The target is a glutaredoxin from Betaproteobacteria.

Target sequence: MAESSRARPRFTVYSRAYCHLCDDMLEALEALRGEAGFDFEAVDVDADPVLESRFGEFVPVLMHGERELARGRLDSSLVRAYLRDFG

Starting design, a nanobody numbered sequentially along the chain: QVQLQESGGGSVQAGGSLRLSCVASGSTSNIYNMDWYRQAPGKQRELVAGILIDGTTKYGDFVKGRFTISRDNAKNTVYLQMDSLKPEDTAVYYCAARTLIGYRLSPRYWGHGTQVTVSS

Predicted starting complex, target first:
């Protein structure tokens, strides 16, 4: 299957300065990265008004492209299930 | 790419004052914020104060006006003025920073910590 040979998915965490839940999600993702096949990056929603309008009141928001995987708190079992189906 | 060095810690009696300094070096042109955290034995690390590049500040609730964060951009230095110190302020104080390039945040950079001890 062509999808089984894809590169590791890269997730985006929409976050904000001085956000405890954002810090918690980033720490959880860093820990999960050690056992699961993905990369991620943090994005500051306040650096772009489009991002702030879309995500600002909901941070942290975990996305893969346009697909929302989680918001608020990370459920690592949902991420693991997503990774199984993804590839 | 950013190194942080704290100074100014020490011992003081309750009611006293200390001024902490943190100097950033390395790739400092993209610094987004510089913050102070603290951690007492057996407790979680908590935000004391932070300052964004635009000057916006944030304080932990326990500060209650006793501490003031300030910045000297020419020296890449952030300060924490701590007044009216209490024994419960005893902790290791850490400087932290992130960089921002476009909308992408770096992982947090940490200093080594400086001990603050407040005796009653």
């Amino acid at each position: 299957m062509a999808e089984s040979s894809r590169a590791r998915p890269r997730f985006t965490v929409y976050s904000r300065a001085y956000c405890h839940l954002c810090d918690d999600m980033l720490e959880a993702l860093e820990a999960l990265r050690g056992e699961a096949g993905f990369d991620f990056e943090a994005v500051d929603v306040d650096a772009d008004p489009v991002l702030e309008s879309r995500f600002g009141e909901f941070v942290p928001v975990l996305m893969h492209g346009e697909r929302e995987l989680a918001r608020g708190r990370l459920d690592s079992s949902l991420v693991r299930a997503y990774l199984r189906d993804f590839g | 790419q950013v190194q942080l060095q704290e100074s100014g810690g020490g011992s003081v009696q309750a009611g006293g004052s200390l001024r902490l300094s943190c100097v950033a070096s390395g790739s400092t042109s993209n610094i987004y914020n510089m913050d102070w955290y603290r951690q007492a034995p057996g407790k979680q690390r908590e935000l004391v104060a932070g300052i964004l590049i635009d000057g916006t500040t944030k304080y932990g609730d326990f500060v209650k006006g006793r501490f003031t964060i300030s910045r000297d951009n020419a020296k890449n230095t952030v300060y924490l003025q701590m007044d009216s110190l209490k024994p419960e302020d005893t902790a290791v104080y850490y400087c932290a920073a992130r960089t921002l390039i476009g909308y992408r945040l770096s992982p947090r950079y940490w200093g080594h910590g400086t001990q603050v001890t407040v005796s009653s």

Every structure and every verdict on binding here is computed from a modelled interface, not measured.

What happens when the starting design takes two edits together, L52Q in CDR2 and L105F in CDR3? The variant is far inferior by the score, so the starting design remains the incumbent, the best so far. There, L52 packs against the target's Y18, while L105 pairs backbone to backbone with the target's A42 and rests on A42 and D44. The model finds no reliable placement for the variant, so its new contacts can't be read. One plausible reason is that Q52 swaps a greasy side chain for a polar one against an aromatic ring.

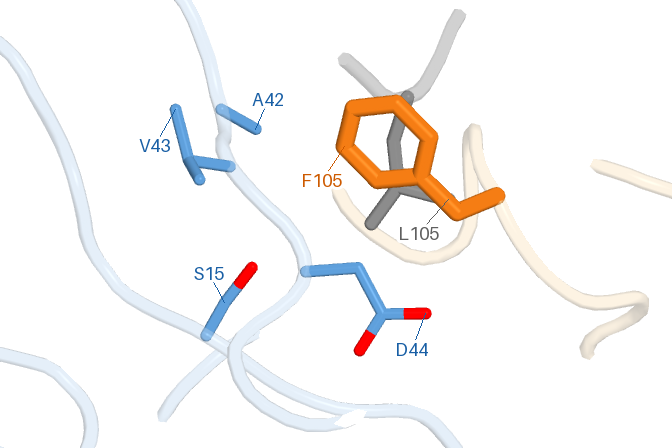
L105F in close-up, with the old side chain gray, the new one orange and the target's S15, A42, V43 and D44 blue. The close-ups each come from a single predicted structure, whose polar contacts are dashed; the text counts only contacts that most of the models share.

How does the incumbent respond to Y32H in CDR1 with G102A in CDR3? This pair is predicted to diminish binding greatly, and the incumbent stays. Y32 lies on the target's A17 and D44 and hydrogen-bonds to D44; G102 only grazes A47. With the variant's pose unsettled, no replacement contacts can be trusted. Histidine's smaller, more polar ring may cover A17 less well, though the glycine edit could matter too.

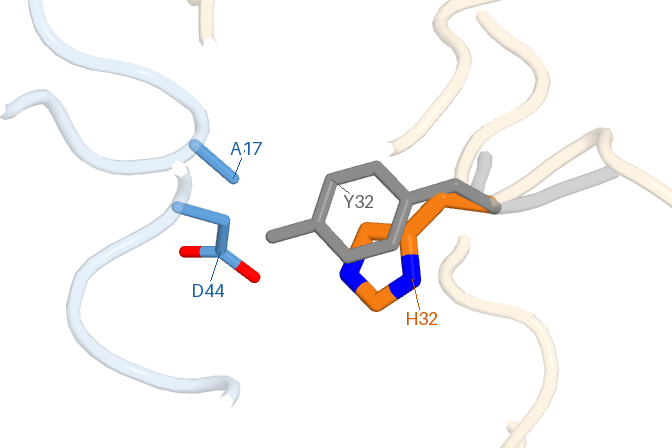
Y32H, laid onto the earlier design's pose, beside the target's A17 and D44.

Next come N33I in CDR1 and K58L in CDR2: do they help or hurt? They hurt, and by a wide margin, according to the prediction; neither is kept. Both original residues meet the target's Y18, N33 through a hydrogen bond and K58 by packing. The variant has no dependable pose. Isoleucine has no polar group in its side chain with which to replace asparagine's, a likely part of the loss.

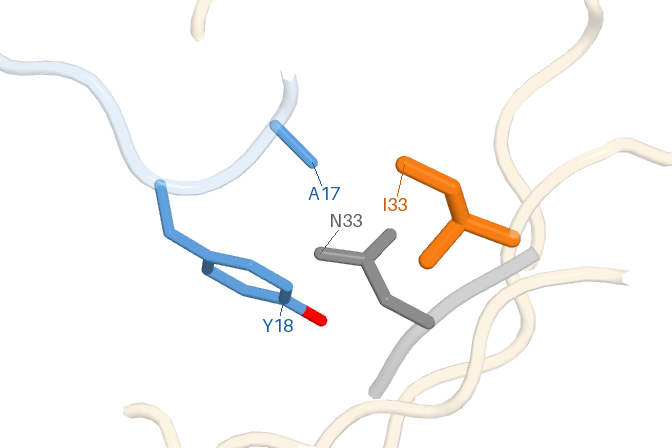
N33I in close-up, with the target's A17 and Y18.

What if G50 in CDR2 becomes tryptophan, G50W, while CDR3 takes L100R? By the score the variant is far inferior, and the incumbent is unchanged. G50 sits lightly beside the target's Y18, and L100 makes only slight contact with D44 and A47. The model can't place the variant with confidence. Tryptophan is the largest side chain and glycine has none, so crowding near Y18 is a reasonable suspicion.

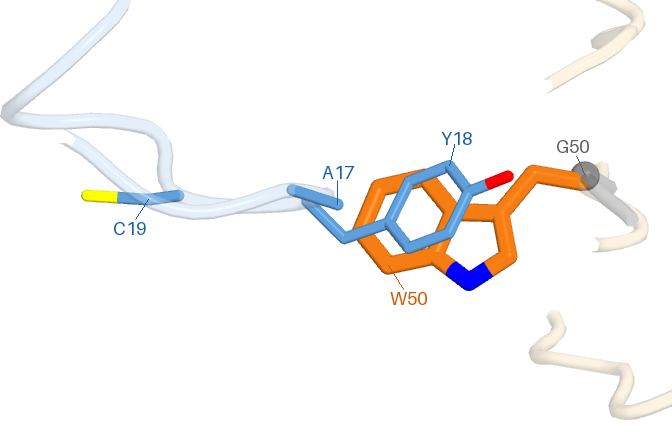
G50W, laid onto the earlier design's pose, near the target's A17, Y18 and C19.

Does the incumbent gain or lose from G50Y combined with R104K in CDR3? It loses heavily in predicted binding, so both edits are dropped. R104 packs on the target's E41 and forms a salt bridge with it, although another positive charge, the target's R10, is close by. No trustworthy pose shows what K104 does instead. Since lysine keeps the positive charge, a change of charge can't be the reason; the bulk added at position 50 may be.

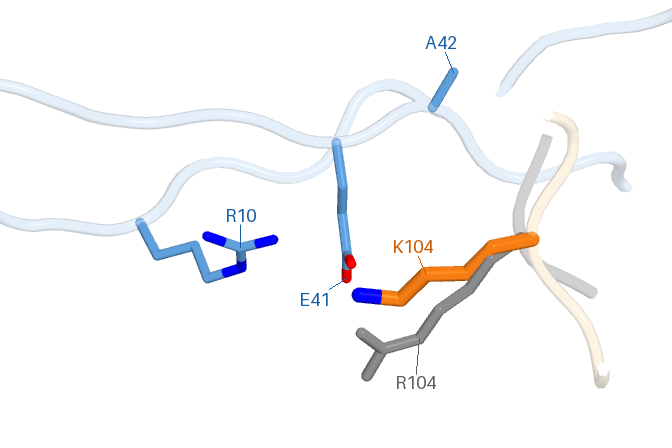
R104K, laid onto the earlier design's pose, with the target's R10, E41 and A42.

And G50F with L100Q? Again the variant is predicted to diminish binding by a large amount, and the incumbent holds. The two original residues touch the target only lightly, G50 at Y18 and L100 at D44 and A47, so little contact is there to be lost. The variant's own contacts remain unknown for want of a firm pose. Phenylalanine's bulk where glycine sat is the simplest suspect, but Q100 isn't cleared.

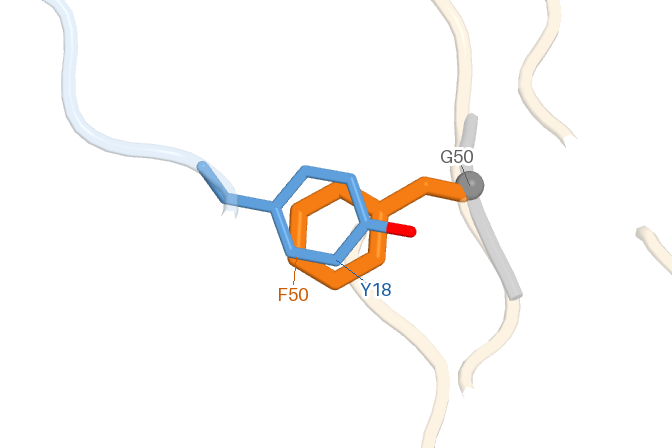
G50F, laid onto the earlier design's pose, beside the target's Y18.

Now two CDR3 edits arrive together, Y103V and L105F. Which way does the prediction move? The variant is superior by the score and becomes the incumbent, carrying both edits forward. V103 keeps Y103's backbone pairing with the target's D44 and its packing on V43 and L51, and adds A47. F105 keeps the backbone pairing with A42 and now covers R16, A17, A42, V43 and D44. Y32 loses its contacts with A17 and D44, yet the balance is favorable. The larger aromatic surface of F105 probably contributes, though the pair is only tested jointly.

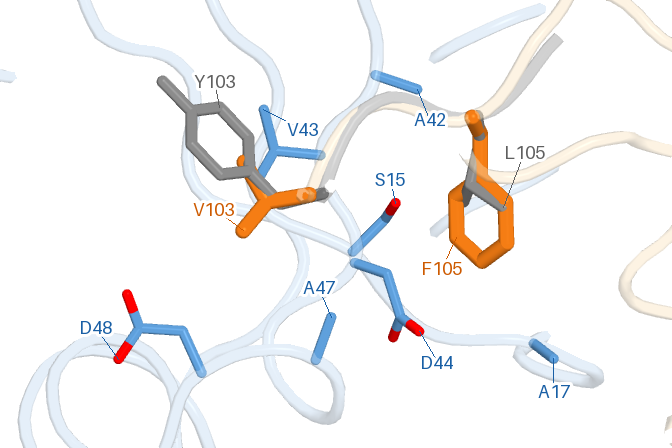
Y103V and L105F in close-up, with the target's S15, A17, A42, V43, D44, A47 and D48.

Starting from that design, what do L100M and R104H do? The variant is inferior by the score, plainly but not drastically, and the incumbent stays. M100 packs on the target's D44 and A47, which L100 only brushed, and Y32 regains its hydrogen bond to D44. At position 104, packing and a salt bridge with E41 give way to a hydrogen bond. Histidine's weaker positive charge may be a poorer match for E41, but the contacts, mixed as they are, don't settle the matter.

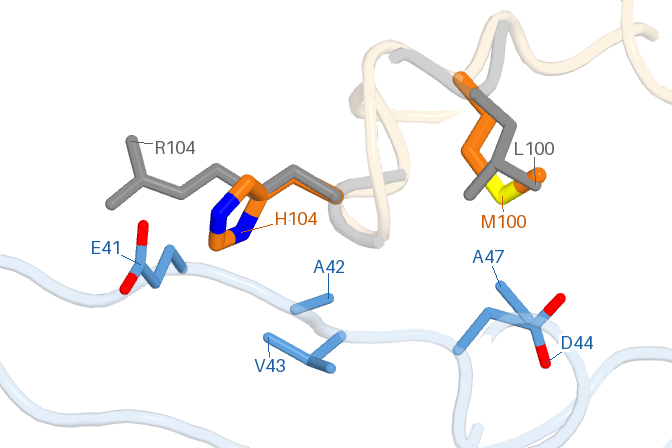
L100M and R104H in close-up, with the target's E41, A42, V43, D44 and A47.

What follows from G50L and K58E, both in CDR2? A large predicted loss of binding, and no change of incumbent. G50 sits lightly by the target's Y18, and K58 packs on that same residue. The model gives no firm pose for the variant. The edits add bulk at one position and reverse the charge at the other; either could be to blame.

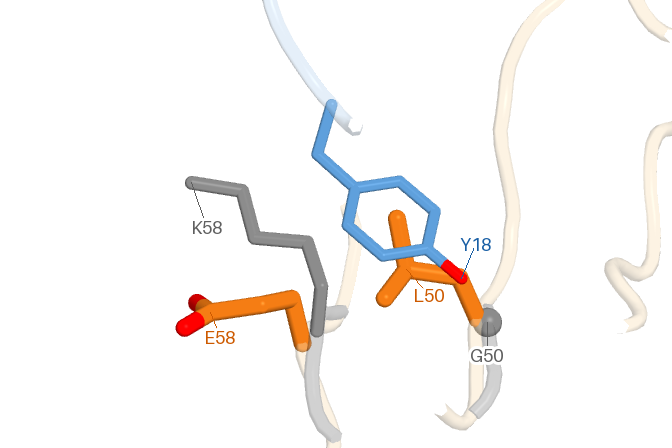
G50L and K58E, laid onto the earlier design's pose, beside the target's Y18.

Two arginines in CDR3 become tyrosines, R104Y and R108Y: is that a gain or a loss? It is a gain; the variant is predicted to boost binding and takes over as the incumbent with both edits. The salt bridges are gone, R104's with the target's E41 and R108's with D23. In their place Y104 packs on E41 and V43, while Y108 hardly meets D23. An aromatic ring that covers V43 as well as E41 may repay the lost charge pairing, though the two edits aren't separated.

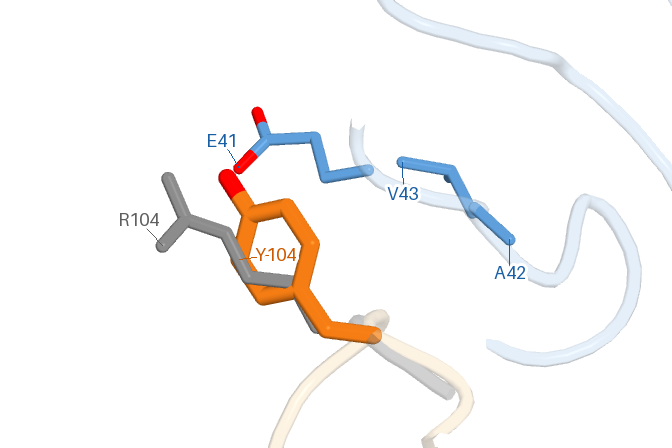
R104Y in close-up, with the target's E41, A42 and V43.

How does the new incumbent take L52I and F105L? Badly: the variant is far inferior by the score, and the incumbent stands. I52 still packs on the target's Y18, as L52 does. L105 keeps the backbone pairing with A42, but its packing shrinks to D44 alone, where F105 also reaches R16, A17, A42 and V43. Losing the aromatic ring's broad surface is the likelier reason, since position 52 shows no lost contact.

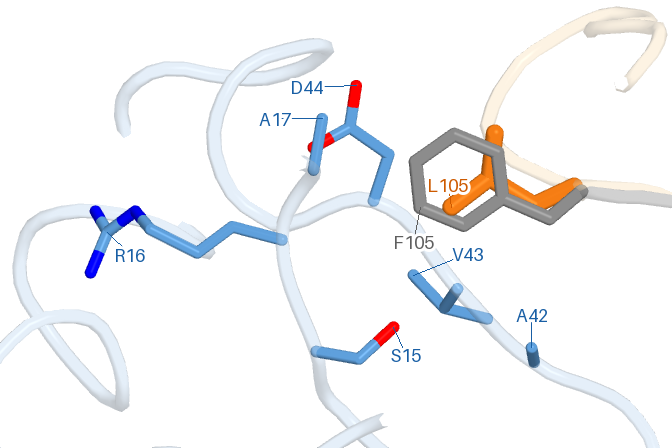
F105L in close-up, with the target's S15, R16, A17, A42, V43 and D44.

What is the effect of D35I in CDR1 together with G50M? Predicted binding falls sharply, so neither edit is adopted. D35 both hydrogen-bonds to the target's Y18 and packs on it, while G50 lies lightly against the same residue. The variant's placement is too uncertain to read. Isoleucine can't offer the polar interaction that aspartate does, and methionine adds bulk; the two effects can't be told apart.

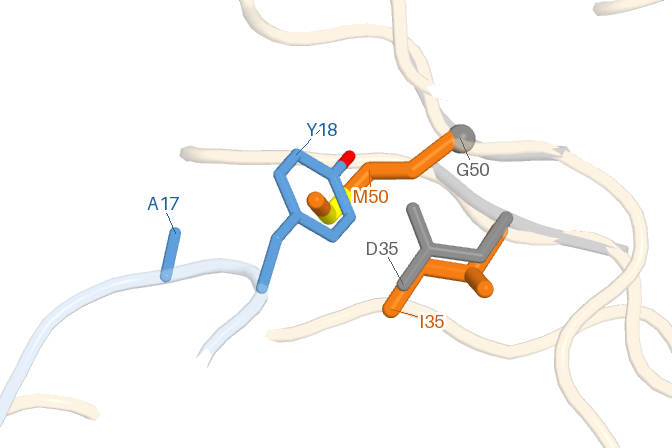
D35I and G50M, laid onto the earlier design's pose, with the target's A17 and Y18.

Would I51E in CDR2 and L100R in CDR3 alter the ranking? They do: the variant is superior by the score, and both edits pass into the new incumbent. E51 keeps the hydrogen bond that I51's backbone makes to the target's Y18, so that contact is untouched by the swap. L100 merely brushes D44 and A47, whereas R100 packs on both and forms a salt bridge with D44. Opposite charges meeting there are a sensible explanation, though E51's share is unknown.

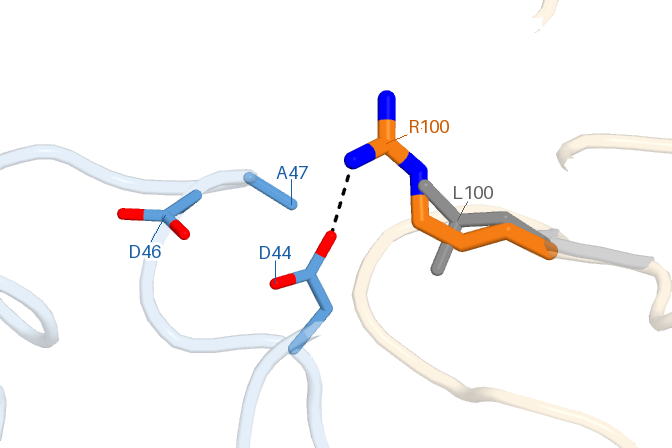
L100R in close-up, with the target's D44, D46 and A47.

What becomes of the incumbent under G50L and F105Y? The variant is predicted to diminish binding greatly and is set aside. F105 packs on the target's R16, A17, A42, V43 and D44 and pairs through its backbone with A42; no confident model shows whether Y105 does the same. Tyrosine keeps the ring and adds just a hydroxyl, so the bulk of L50 seems the likelier problem, without proof.

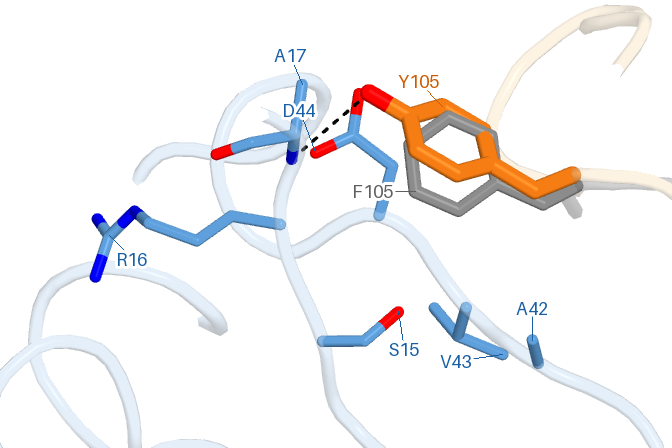
F105Y in close-up, with the target's S15, R16, A17, A42, V43 and D44.

Do K58R and Y108S change the picture? Yes, for the worse: the variant is far inferior by the score, and the incumbent remains. K58 packs on the target's Y18, and Y108 has only a faint contact with D23. The model commits to no pose. Arginine preserves lysine's charge, and Y108 has little contact to lose, so the known contacts don't explain so large a drop.

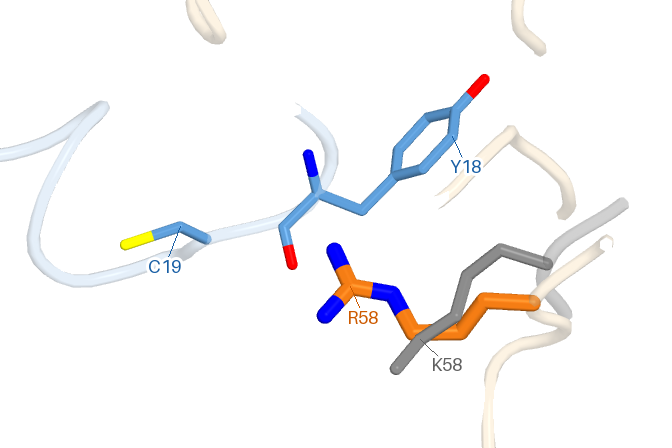
K58R, laid onto the earlier design's pose, near the target's Y18 and C19.

How does the incumbent fare with K58M and F105H? The variant is inferior, though not by the widest margin, and is not kept. M58 still packs on the target's Y18. H105 retains the backbone pairing with A42 and the packing on A42, V43 and D44, and gains a hydrogen bond to S15, but no longer packs on R16 or A17. Elsewhere the binder's R98 gains a salt bridge with D23. Histidine's smaller, more polar ring may not make up for the surface lost.

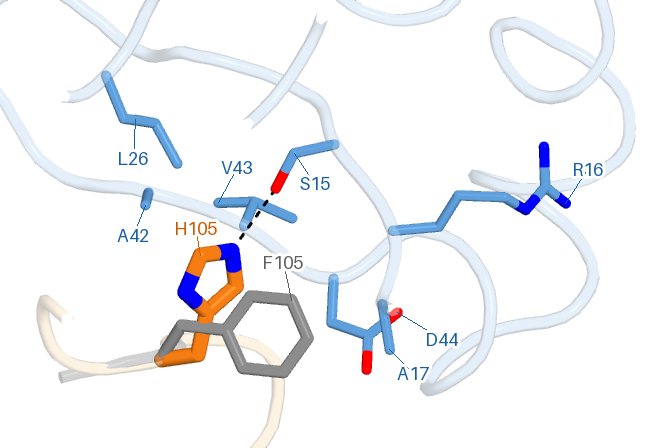
F105H in close-up, with the target's S15, R16, A17, L26, A42, V43 and D44.

Finally, what do R98K and Y104A, both in CDR3, bring? A plain predicted loss, leaving the incumbent in place. K98 has no steady contact, where R98 lightly touches the target's R16, A17, D23 and L26. A104 just grazes A42, while Y104 packs on E41 and V43. Removing the aromatic side chain probably costs useful surface, but R98K may share the blame.

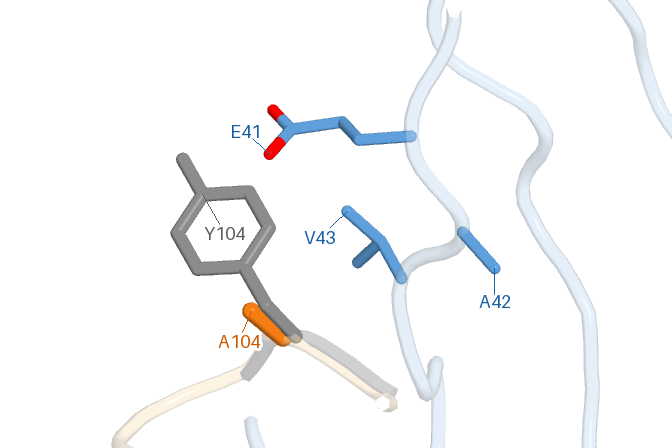
Y104A in close-up, with the target's E41, A42 and V43.

Which design leads at the end? It is the one carrying Y103V, L105F, R104Y, R108Y, I51E and L100R, predicted to bind far better than the starting design: QVQLQESGGGSVQAGGSLRLSCVASGSTSNIYNMDWYRQAPGKQRELVAGELIDGTTKYGDFVKGRFTISRDNAKNTVYLQMDSLKPEDTAVYYCAARTRIGVYFSPYYWGHGTQVTVSS

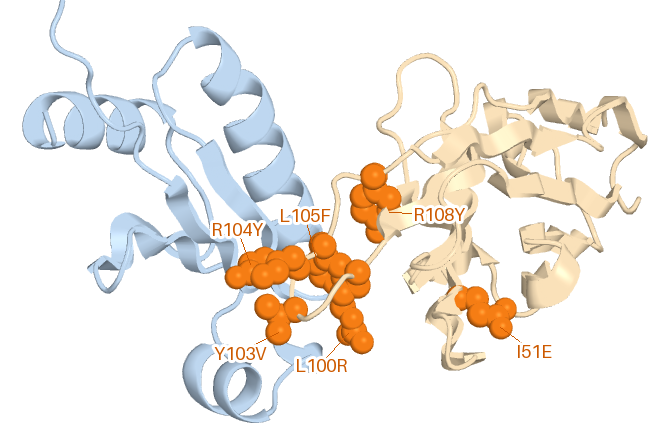
The whole final complex, with the target pale blue, the binder pale orange and the side chains that differ from the start as orange spheres.

What, then, does this target want from a binder? The predictions favor a CDR3 that pairs by backbone with the target's A42 and D44 while its side chains cover the neighboring surface. Position 105 appears to want phenylalanine: leucine and histidine cover less and rank lower in the later designs, and tyrosine is untested alone. Valine suits 103, and tyrosine is the best of the residues tried at 104, ahead of arginine, though always tested with partners. At 100, arginine can pair with the target's D44; it fails beside G50W but succeeds beside I51E.

Around the target's Y18, the predictions favor keeping D35, L52 and K58, and N33 too, although its hydrogen bond is absent from the final interface. No replacement at these positions ranks better, but each was tried with another edit. G50 is best left as glycine: every larger side chain tried there accompanies a large predicted loss, again never alone. The things to avoid are bulk at 50, a smaller or more polar side chain at 105, and the assumption that a salt bridge must be kept, since the edits that remove those of R104 and R108 rank better together.